Antibody mutations at the surface of the hydrogenase maturation factor HypA

This site on bacterial HypA, a hydrogenase maturation factor, places nonpolar side chains close to acidic and basic ones. An antibody covering such a surface must displace water from both kinds, which is generally favorable for nonpolar groups but costly for charges left without a partner. Every structure and binding outcome described here comes from computational prediction, and none from measurement.

Target sequence: MSICEGILQVMEEQAASQQFKRVKSVWLEIGPLAGVELDALRFGFDVVTRDSLADGARLEIIEMPGTAWCLACSKSVPIRQRFDACPECGSFQLQITGGDELRIKELEVD

Starting antibody variable domains: VH: QVQLVQSGAEVKKPGASVKVSCKAFGYVIIFYRIHWVRQAPGQGLEWVGWINPLNGDTNYAQKFQGRVTMTRDTSISTAYMELSRLRSDDTAVYYCARSDQGSHGLDIWGQGTMVTVSS VL: DIQMTQSPSSVSASVGDRVTIACRASESISYNLNWYQQRPGKAPQLLIYAASSLQSGVPSRFSGSGSGTDFTLTINSLQPEDFATYYCQQSLISPLTFGGGTKLEIK

Predicted complex (target, then binder):
Amino acid sequence: MSICEGILQVMEEQAASQQFKRVKSVWLEIGPLAGVELDALRFGFDVVTRDSLADGARLEIIEMPGTAWCLACSKSVPIRQRFDACPECGSFQLQITGGDELRIKELEVD
Amino acid sequence: QVQLVQSGAEVKKPGASVKVSCKAFGYVIIFYRIHWVRQAPGQGLEWVGWINPLNGDTNYAQKFQGRVTMTRDTSISTAYMELSRLRSDDTAVYYCARSDQGSHGLDIWGQGTMVTVSS
Amino acid sequence: DIQMTQSPSSVSASVGDRVTIACRASESISYNLNWYQQRPGKAPQLLIYAASSLQSGVPSRFSGSGSGTDFTLTINSLQPEDFATYYCQQSLISPLTFGGGTKLEIK
Repeated sequence: MSICEGILQVMEEQAASQQFKRVKSVWLEIGPLAGVELDALRFGFDVVTRDSLADGARLEIIEMPGTAWCLACSKSVPIRQRFDACPECGSFQLQITGGDELRIKELEVD
Repeated sequence: QVQLVQSGAEVKKPGASVKVSCKAFGYVIIFYRIHWVRQAPGQGLEWVGWINPLNGDTNYAQKFQGRVTMTRDTSISTAYMELSRLRSDDTAVYYCARSDQGSHGLDIWGQGTMVTVSS
Repeated sequence: DIQMTQSPSSVSASVGDRVTIACRASESISYNLNWYQQRPGKAPQLLIYAASSLQSGVPSRFSGSGSGTDFTLTINSLQPEDFATYYCQQSLISPLTFGGGTKLEIK
């Protein structure tokens, strides 16, 4: 199941339960560490939603920051990529704590 | 209604493997992590690991590294946990539970699967 | 690994009482602390996430507080259905360890 197929399925299920028939906009929260190619996501969204309740809908992407816990420093630090070193101490003993999100934040409907 | 439904109880001998299934209903599984948590009879909760159903990424507690494998099949909305080289102290109820990728709370739990390891 | 220590291990109380349960982390976990309720024979249920945020559908008599290493779950005006075992869990870093549990029994 692709991301775009999953988003469409969520919209269809929400439409059935909340009784709306058209989606105007979709907001996603996506972190840099989620492994999502944003250009491919936007293209796939247009293709998958064609002739659906979300045909022509706006796809809005909120980019979330990358964060990790440094085990050596015992504090939260910013990161940009998996396998970055701690910017404070240079240690590679990091665990990702944020920036791997893929969430449907909000739908704007008719 | 959102729910996780697990496969039935298992009785195994030491050295065998067990594979427990966790089927999701009422939500799209690629947007939520599936955790596995076990509870030995009369004991507390022990985190085993999680899987991200979107991409198959996993994170296991070191205690289980090398013996546990978590997988999924998104076409049937199902996650799996396989535990190998079973021993008597693996006897427990095994729960699957989902977490939101942002909040990390385990907000929906399966009913549990009793795995009994005895000779 | 981050060790999570709950106290007390059990408590006896009456309907209507106020009860507090403590949870201590071996290292600072900021606000990355969840609370669960488990009734006998049932799966756990999420009560509190992010130390103090009440899960949807959970009665307002439940509250959580604390940050860093010291956390508290408070139950105001105990009801018959609140007699259960309560677990804290840190959600900062793997393994996502639970406390040992606190059994709340009717007096």

Numbering is sequential along each chain. Antibody residues are labeled heavy or light, and unlabeled residues belong to the target.

In the starting model, heavy V28 rests against Q9 and V10, and heavy F31 lies between helix residues G6, I7 and V10 and strand residues L102 and I104. Heavy I30 and heavy T74 meet M1, and heavy L54 touches I3. Heavy R33 pairs with target D100, and heavy D100 with target R103. Light CDR3 covers W69 and Q95. Each mutant is made from and compared with the working design, the best so far.

Mutant 1. Heavy Y27L, heavy R33Q and light S28L alter both CDR1 loops. Heavy R33 forms a salt bridge with target D100, while heavy Y27 only grazes E13 and light S28 grazes W69. The mutant ranks far worse and cannot be placed reliably on the target. Neutral glutamine cannot preserve the ion pair, a plausible cause, although the other mutations may contribute.

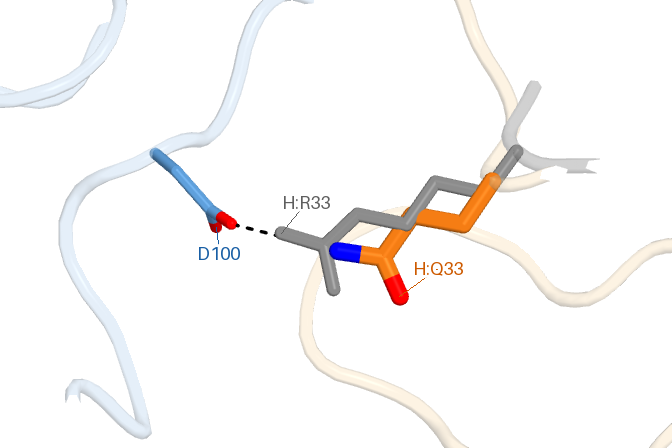
Heavy R33Q beside target D100, with the old side chain in gray, the new one in orange and the target in blue. The close-ups each come from a single predicted structure, whose polar contacts are dashed; the text goes by what most predictions agree on, which may be fewer bonds.

Mutant 2. Heavy F31I, heavy L54M and light L92I exchange one nonpolar residue for another at the contacts with the helix and strand, with I3 and with W69, respectively. Predicted affinity decreases sharply, and no dependable binding pose emerges. Hydrophobic character alone appears insufficient; isoleucine may be unable to span the surface covered by the flat phenylalanine ring.

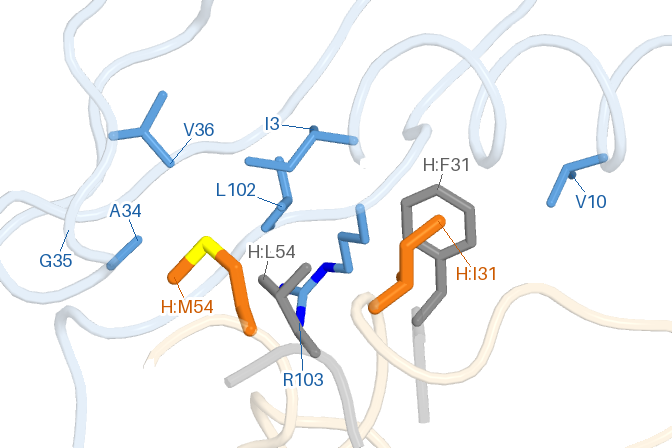
Heavy F31I and heavy L54M with target I3, V10, V36 and L102.

Mutant 3. Heavy R33K changes the partner of target D100, heavy G102E replaces a CDR3 glycine that skims R103, and light S30I replaces a CDR1 serine with no steady contact. Predicted affinity increases, and all three mutations enter the working design. Heavy K33 keeps the salt bridge, heavy E102 forms one with R103, and light I30 lies against W69. Heavy CDR2 also engages: heavy N52 and heavy N55 hydrogen-bond to the backbones of target D100 and A34, respectively, and heavy D57 pairs with R82. Heavy I30 leaves M1. Added charge pairing and coverage of the tryptophan probably help, but their shares cannot be separated.

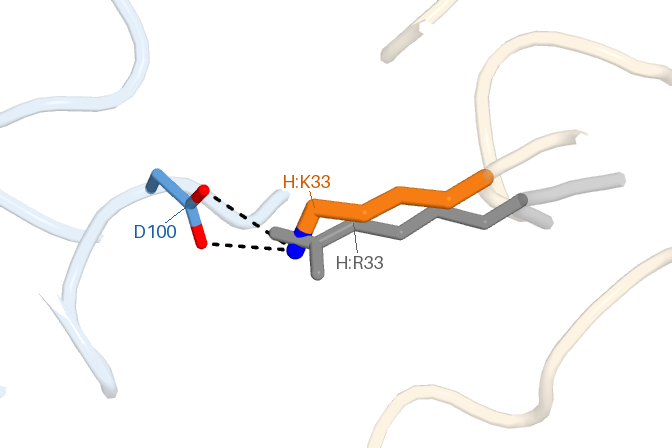
Heavy R33K with target D100.

Mutant 4. Heavy I30D replaces a CDR1 residue now touching I3, light I30L alters a contact with W69, and light S94N changes a residue whose backbone hydrogen-bonds to Q95. This is a far poorer predicted binder, with no reliable pose. Placing a carboxylate beside nonpolar I3 is a likely penalty, though neither light mutation is tested alone.

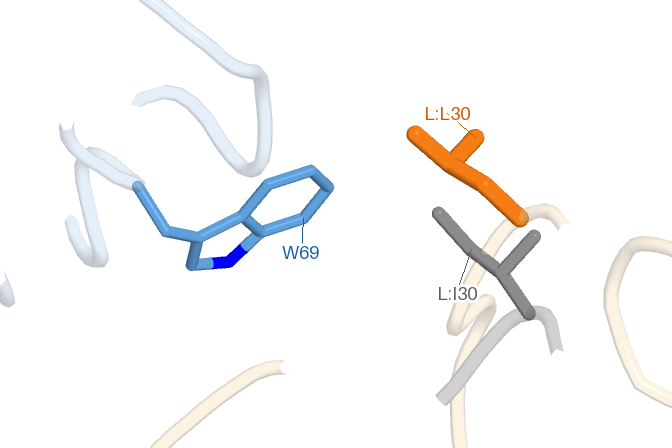
Light I30L with target W69.

Mutant 5. Heavy Q101R replaces a CDR3 glutamine that touches E101 and hydrogen-bonds to the L102 backbone, and heavy E102G removes the glutamate paired with R103. Predicted affinity is lower. The arginine bonds to the target D100 backbone and touches L102, but the glycine only brushes E101 and R103. The heavy CDR2 bonds to target D100, A34 and R82 also disappear. These losses, with that of the R103 salt bridge, probably outweigh the new contacts.

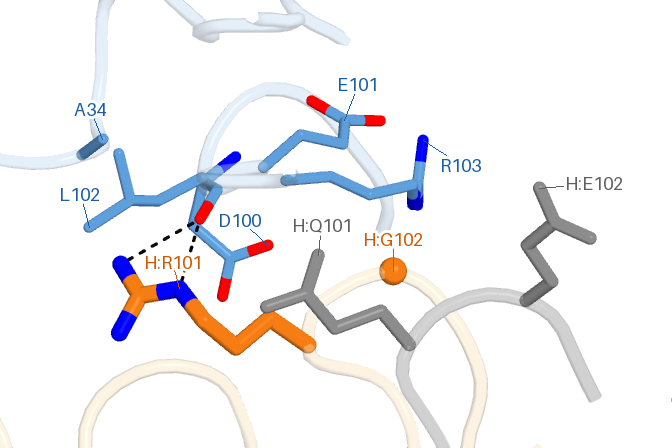
Heavy Q101R and heavy E102G with target A34, D100, E101, L102 and R103.

Mutant 6. Heavy I30V shortens the side chain on I3, heavy F31L removes the ring between helix and strand, and heavy Q101M replaces the glutamine bonded to L102. The combination is predicted to weaken binding greatly and leaves the pose uncertain. Reduced packing in heavy CDR1 and the loss of a hydrogen-bonding amide could both contribute.

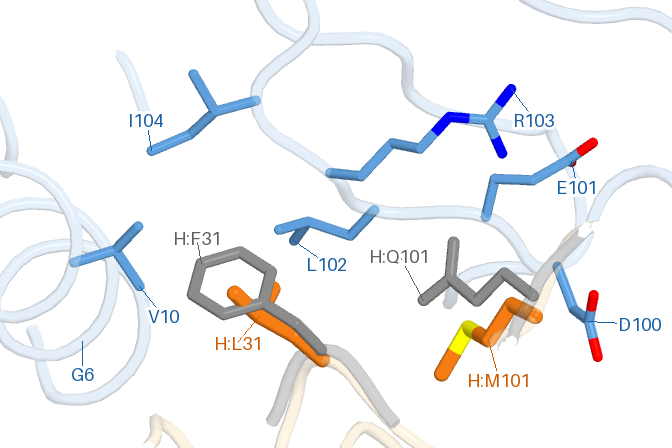
Heavy F31L and heavy Q101M with target G6, V10, E101, L102 and I104.

Mutant 7. Heavy F31L again replaces the ring against the helix, now with heavy K33R at the target D100 salt bridge and heavy N55G at the A34 backbone bond. The mutant ranks far worse, and its contacts cannot be assigned. Arginine already supports this salt bridge in the starting model, so suspicion falls more on the missing ring or asparagine.

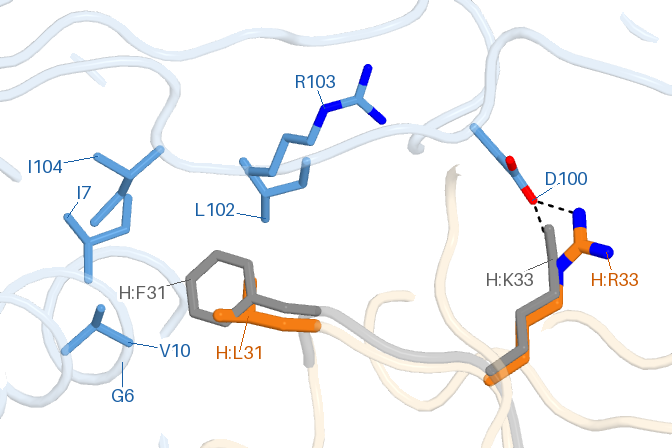
Heavy F31L and heavy K33R with target G6, I7, V10, D100 and L102.

Mutant 8. Heavy I30N puts an amide at the I3 contact, and heavy E102W puts an indole in place of the glutamate paired with R103. Predicted affinity is much lower, without a trustworthy pose. Tryptophan can stack against arginine but cannot balance its charge, and asparagine offers I3 little nonpolar surface; either could explain the result.

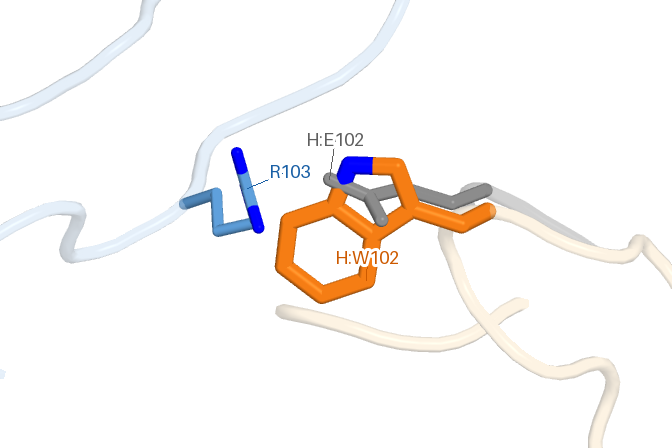
Heavy E102W, overlaid on the working design's pose, with target R103.

Mutant 9. Heavy F31R and light I93R introduce charges where the old residues lie against the helix and strand and against W69 and Q95, respectively. Heavy D57Y replaces the acid paired with R82. Predicted affinity decreases steeply, and the model settles on no convincing arrangement. The likely problem is a chemical mismatch, with charge added at largely nonpolar contacts and removed from an ion pair.

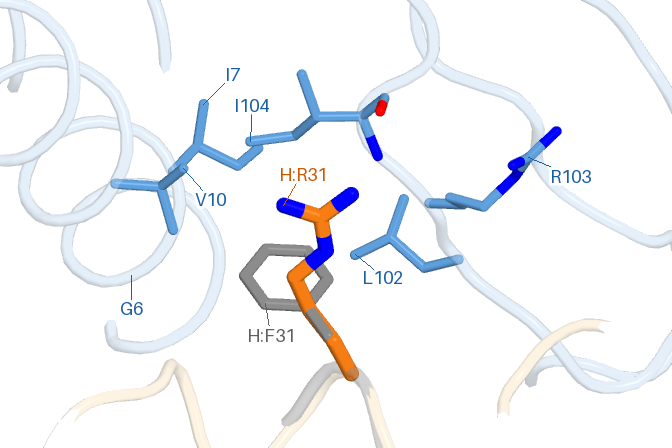
Heavy F31R, overlaid on the working design's pose, with target G6, I7, V10, L102 and I104.

Mutant 10. Heavy D57W replaces the partner of R82, while light L92V and light I93M change CDR3 residues on W69, the latter also touching Q95. The result is a much poorer predicted binder. The tryptophan contacts target L33, R82, I96 and D100. Both light residues retain W69, and light M93 trades Q95 for L71. Broader packing apparently fails to make up for the salt bridge, although the altered light-chain fit may also matter.

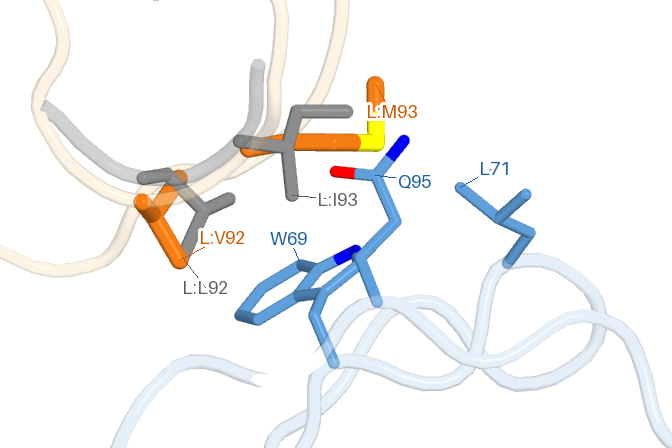
Light I93M and light L92V with target W69, L71 and Q95.

Mutant 11. Heavy L54Y enlarges a CDR2 residue touching I3, E101 and L102, and heavy Q101R replaces the glutamine bonded to the L102 backbone. This mutant ranks far worse. The tyrosine meets I3, V36 and L102, but the arginine scarcely reaches L102 and R103, and heavy N52 and heavy N55 lose their bonds to the target backbone. The larger ring may displace CDR2, yet those bonds also vanish in mutant 5, which shares heavy Q101R.

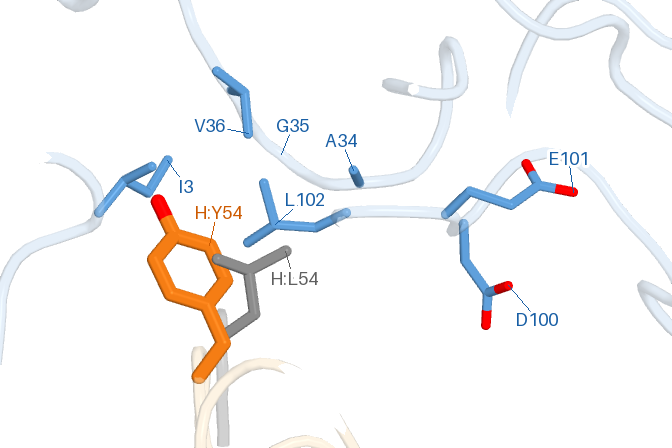
Heavy L54Y with target I3, A34, V36, E101 and L102.

Mutant 12. Heavy D57K reverses the charge paired with R82, and light I30D puts an acid in place of the isoleucine on W69. Together they are predicted to weaken binding. The lysine lies against R82, bringing positive charges together, while the aspartate makes only marginal contact with W69. Heavy Q101 also loses its packing against E101. Repulsion and reduced coverage of the tryptophan are both reasonable explanations.

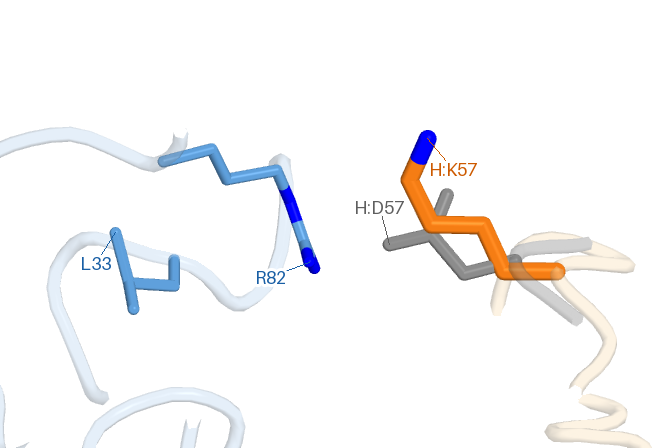
Heavy D57K with target L33 and R82.

Mutant 13. Heavy N55S shortens the residue that touches A34 and bonds to its backbone, and light I93L changes the branching of the side chain on W69 and Q95. Predicted affinity is about the same, and the working design is retained. The serine keeps only a faint contact with A34, while the leucine holds W69 and Q95 and adds L71. A loss and a gain may cancel, or both mutations may matter little.

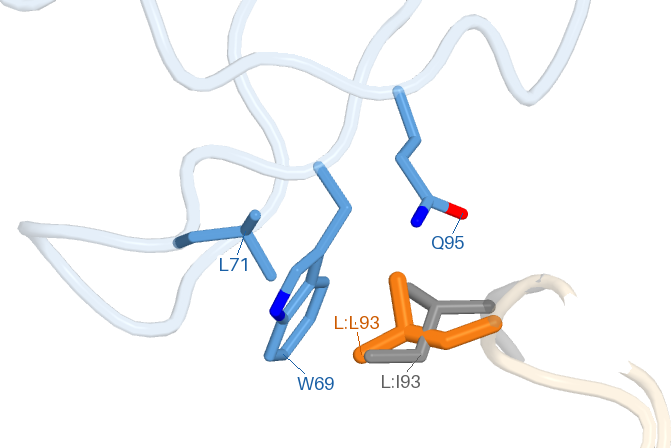
Light I93L with target W69, L71 and Q95.

Mutant 14. Heavy S99A and light L96F alter CDR3 residues that have no steady contact with the target. The mutant ranks better and becomes the working design. Neither new residue makes a steady contact, though heavy Q101 now rests against R103. Direct contacts do not explain the gain; an effect on loop shape or on packing between the chains is possible.

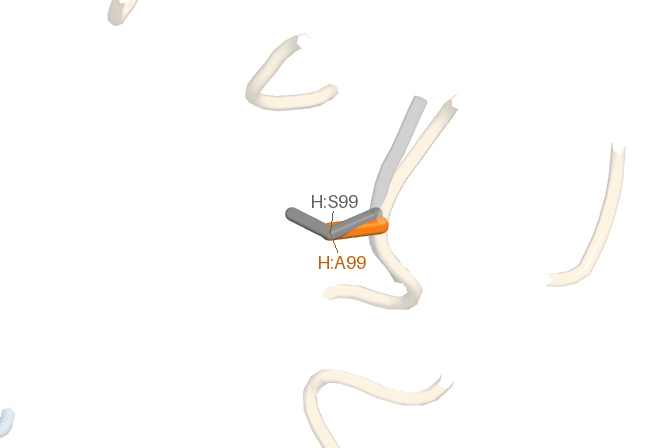
Heavy S99A, with no target residue close enough to be drawn.

Mutant 15. Heavy I30L changes the residue on I3, heavy P53N replaces a CDR2 proline without steady target contact, and heavy H104K replaces a CDR3 histidine that brushes T97. Predicted affinity is higher, and all three mutations are carried forward. Heavy K104 forms a salt bridge with E101, heavy L30 lies against M1, and heavy N53 makes no steady contact. Heavy V28 loses a contact with G6. The new ion pair is the most direct explanation, but changes in packing or loop flexibility may share in it.

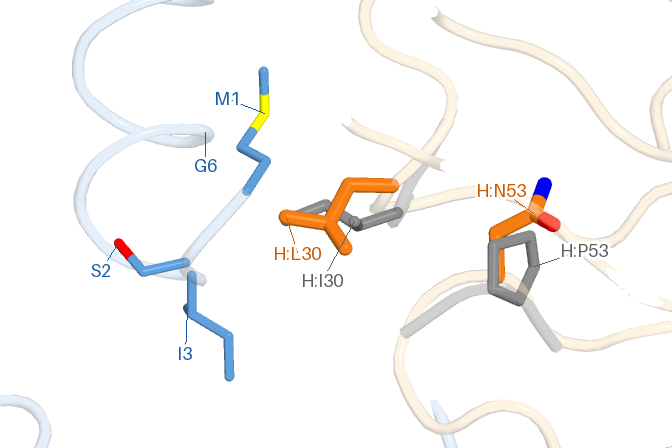
Heavy I30L and heavy P53N with target M1, S2, I3 and G6.

Mutant 16. Heavy K33N removes the lysine that pairs with target D100 and touches E101. Heavy N52K and heavy N55M replace the asparagines bonded to the backbones of target D100 and A34. Predicted affinity decreases. Heavy N33 has no steady contact, heavy K52 takes over the salt bridge, and heavy M55 touches A34 and G35. Supplying the charge from another loop apparently does not replace the earlier combination of ion pair and backbone hydrogen bonds.

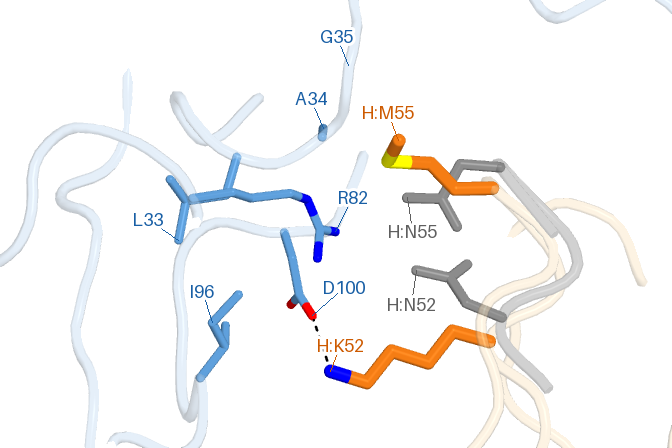
Heavy N55M and heavy N52K with target L33, A34, G35, R82 and D100.

Mutant 17. Heavy V28P replaces the CDR1 valine on Q9 and V10, and heavy L30I restores isoleucine where leucine touches M1. The mutant is a poorer predicted binder. The proline keeps Q9 and V10 and adds G6, and the isoleucine returns to I3. Heavy K33 gains a salt bridge with E101, heavy L54 reaches V36, and heavy N55 bonds to the L33 backbone. These contacts do not account for the decline; proline may impose an unfavorable loop geometry.

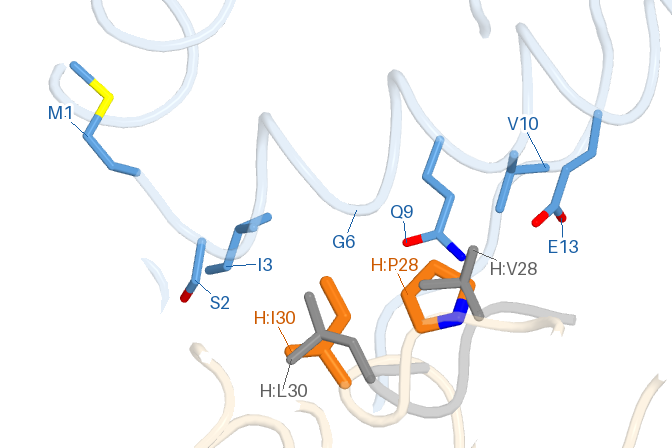
Heavy V28P and heavy L30I with target M1, I3, G6, Q9 and V10.

Mutant 18. Heavy N52R replaces the asparagine bonded to the target D100 backbone, heavy L54K replaces the leucine on I3, A34 and E101, and light L92A trims a residue on W69. Predicted affinity is far lower, and no reliable complex is obtained. Despite the nearby target acids, long cationic side chains may fit poorly here, and alanine probably covers less of W69.

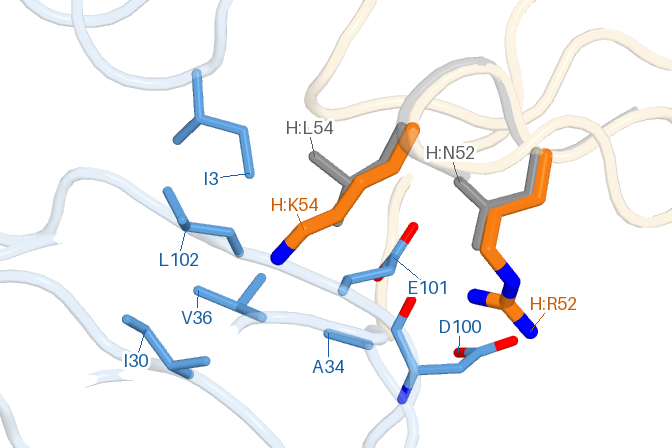
Heavy L54K and heavy N52R, overlaid on the working design's pose, with target I3, A34, D100 and E101.

The best design overall is mutant 15, which ranks far better than the start and has a confidently predicted interface. It carries the heavy mutations I30L, R33K, P53N, S99A, G102E and H104K and the light mutations S30I and L96F.

Final sequence: VH: QVQLVQSGAEVKKPGASVKVSCKAFGYVILFYKIHWVRQAPGQGLEWVGWINNLNGDTNYAQKFQGRVTMTRDTSISTAYMELSRLRSDDTAVYYCARADQESKGLDIWGQGTMVTVSS VL: DIQMTQSPSSVSASVGDRVTIACRASESIIYNLNWYQQRPGKAPQLLIYAASSLQSGVPSRFSGSGSGTDFTLTINSLQPEDFATYYCQQSLISPFTFGGGTKLEIK

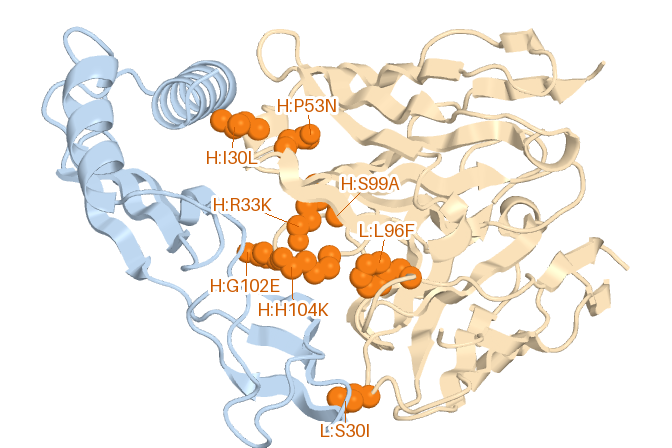
The final complex, with the target in pale blue, the antibody in pale orange and the side chains that differ from the start as orange spheres.

On the nonpolar surfaces, the predictions favor phenylalanine at heavy 31 against G6, I7, V10 and L102, supported by valine at heavy 28 and leucines at heavy 30 and heavy 54. Every mutant lacking that phenylalanine ranks far worse, although each carries other mutations too. Around W69, they favor leucine or isoleucine at light 30, 92 and 93, with light L92 retained and either isomer apparently tolerated at light 93.

The target's charges are best matched by opposite ones: heavy K33 for target D100, heavy K104 for E101, heavy E102 for R103 and heavy D57 for R82. Neutral amides at heavy 52, 55 and 101 suit the exposed target backbone, with serine apparently acceptable at heavy 55. Positions without direct contact, such as heavy 99 and light 96, also merit attention. The predictions disfavor combinations that put polar or charged groups on the nonpolar contacts, replace paired acids with aromatic or basic residues, or exchange the backbone-binding amides for long cationic side chains.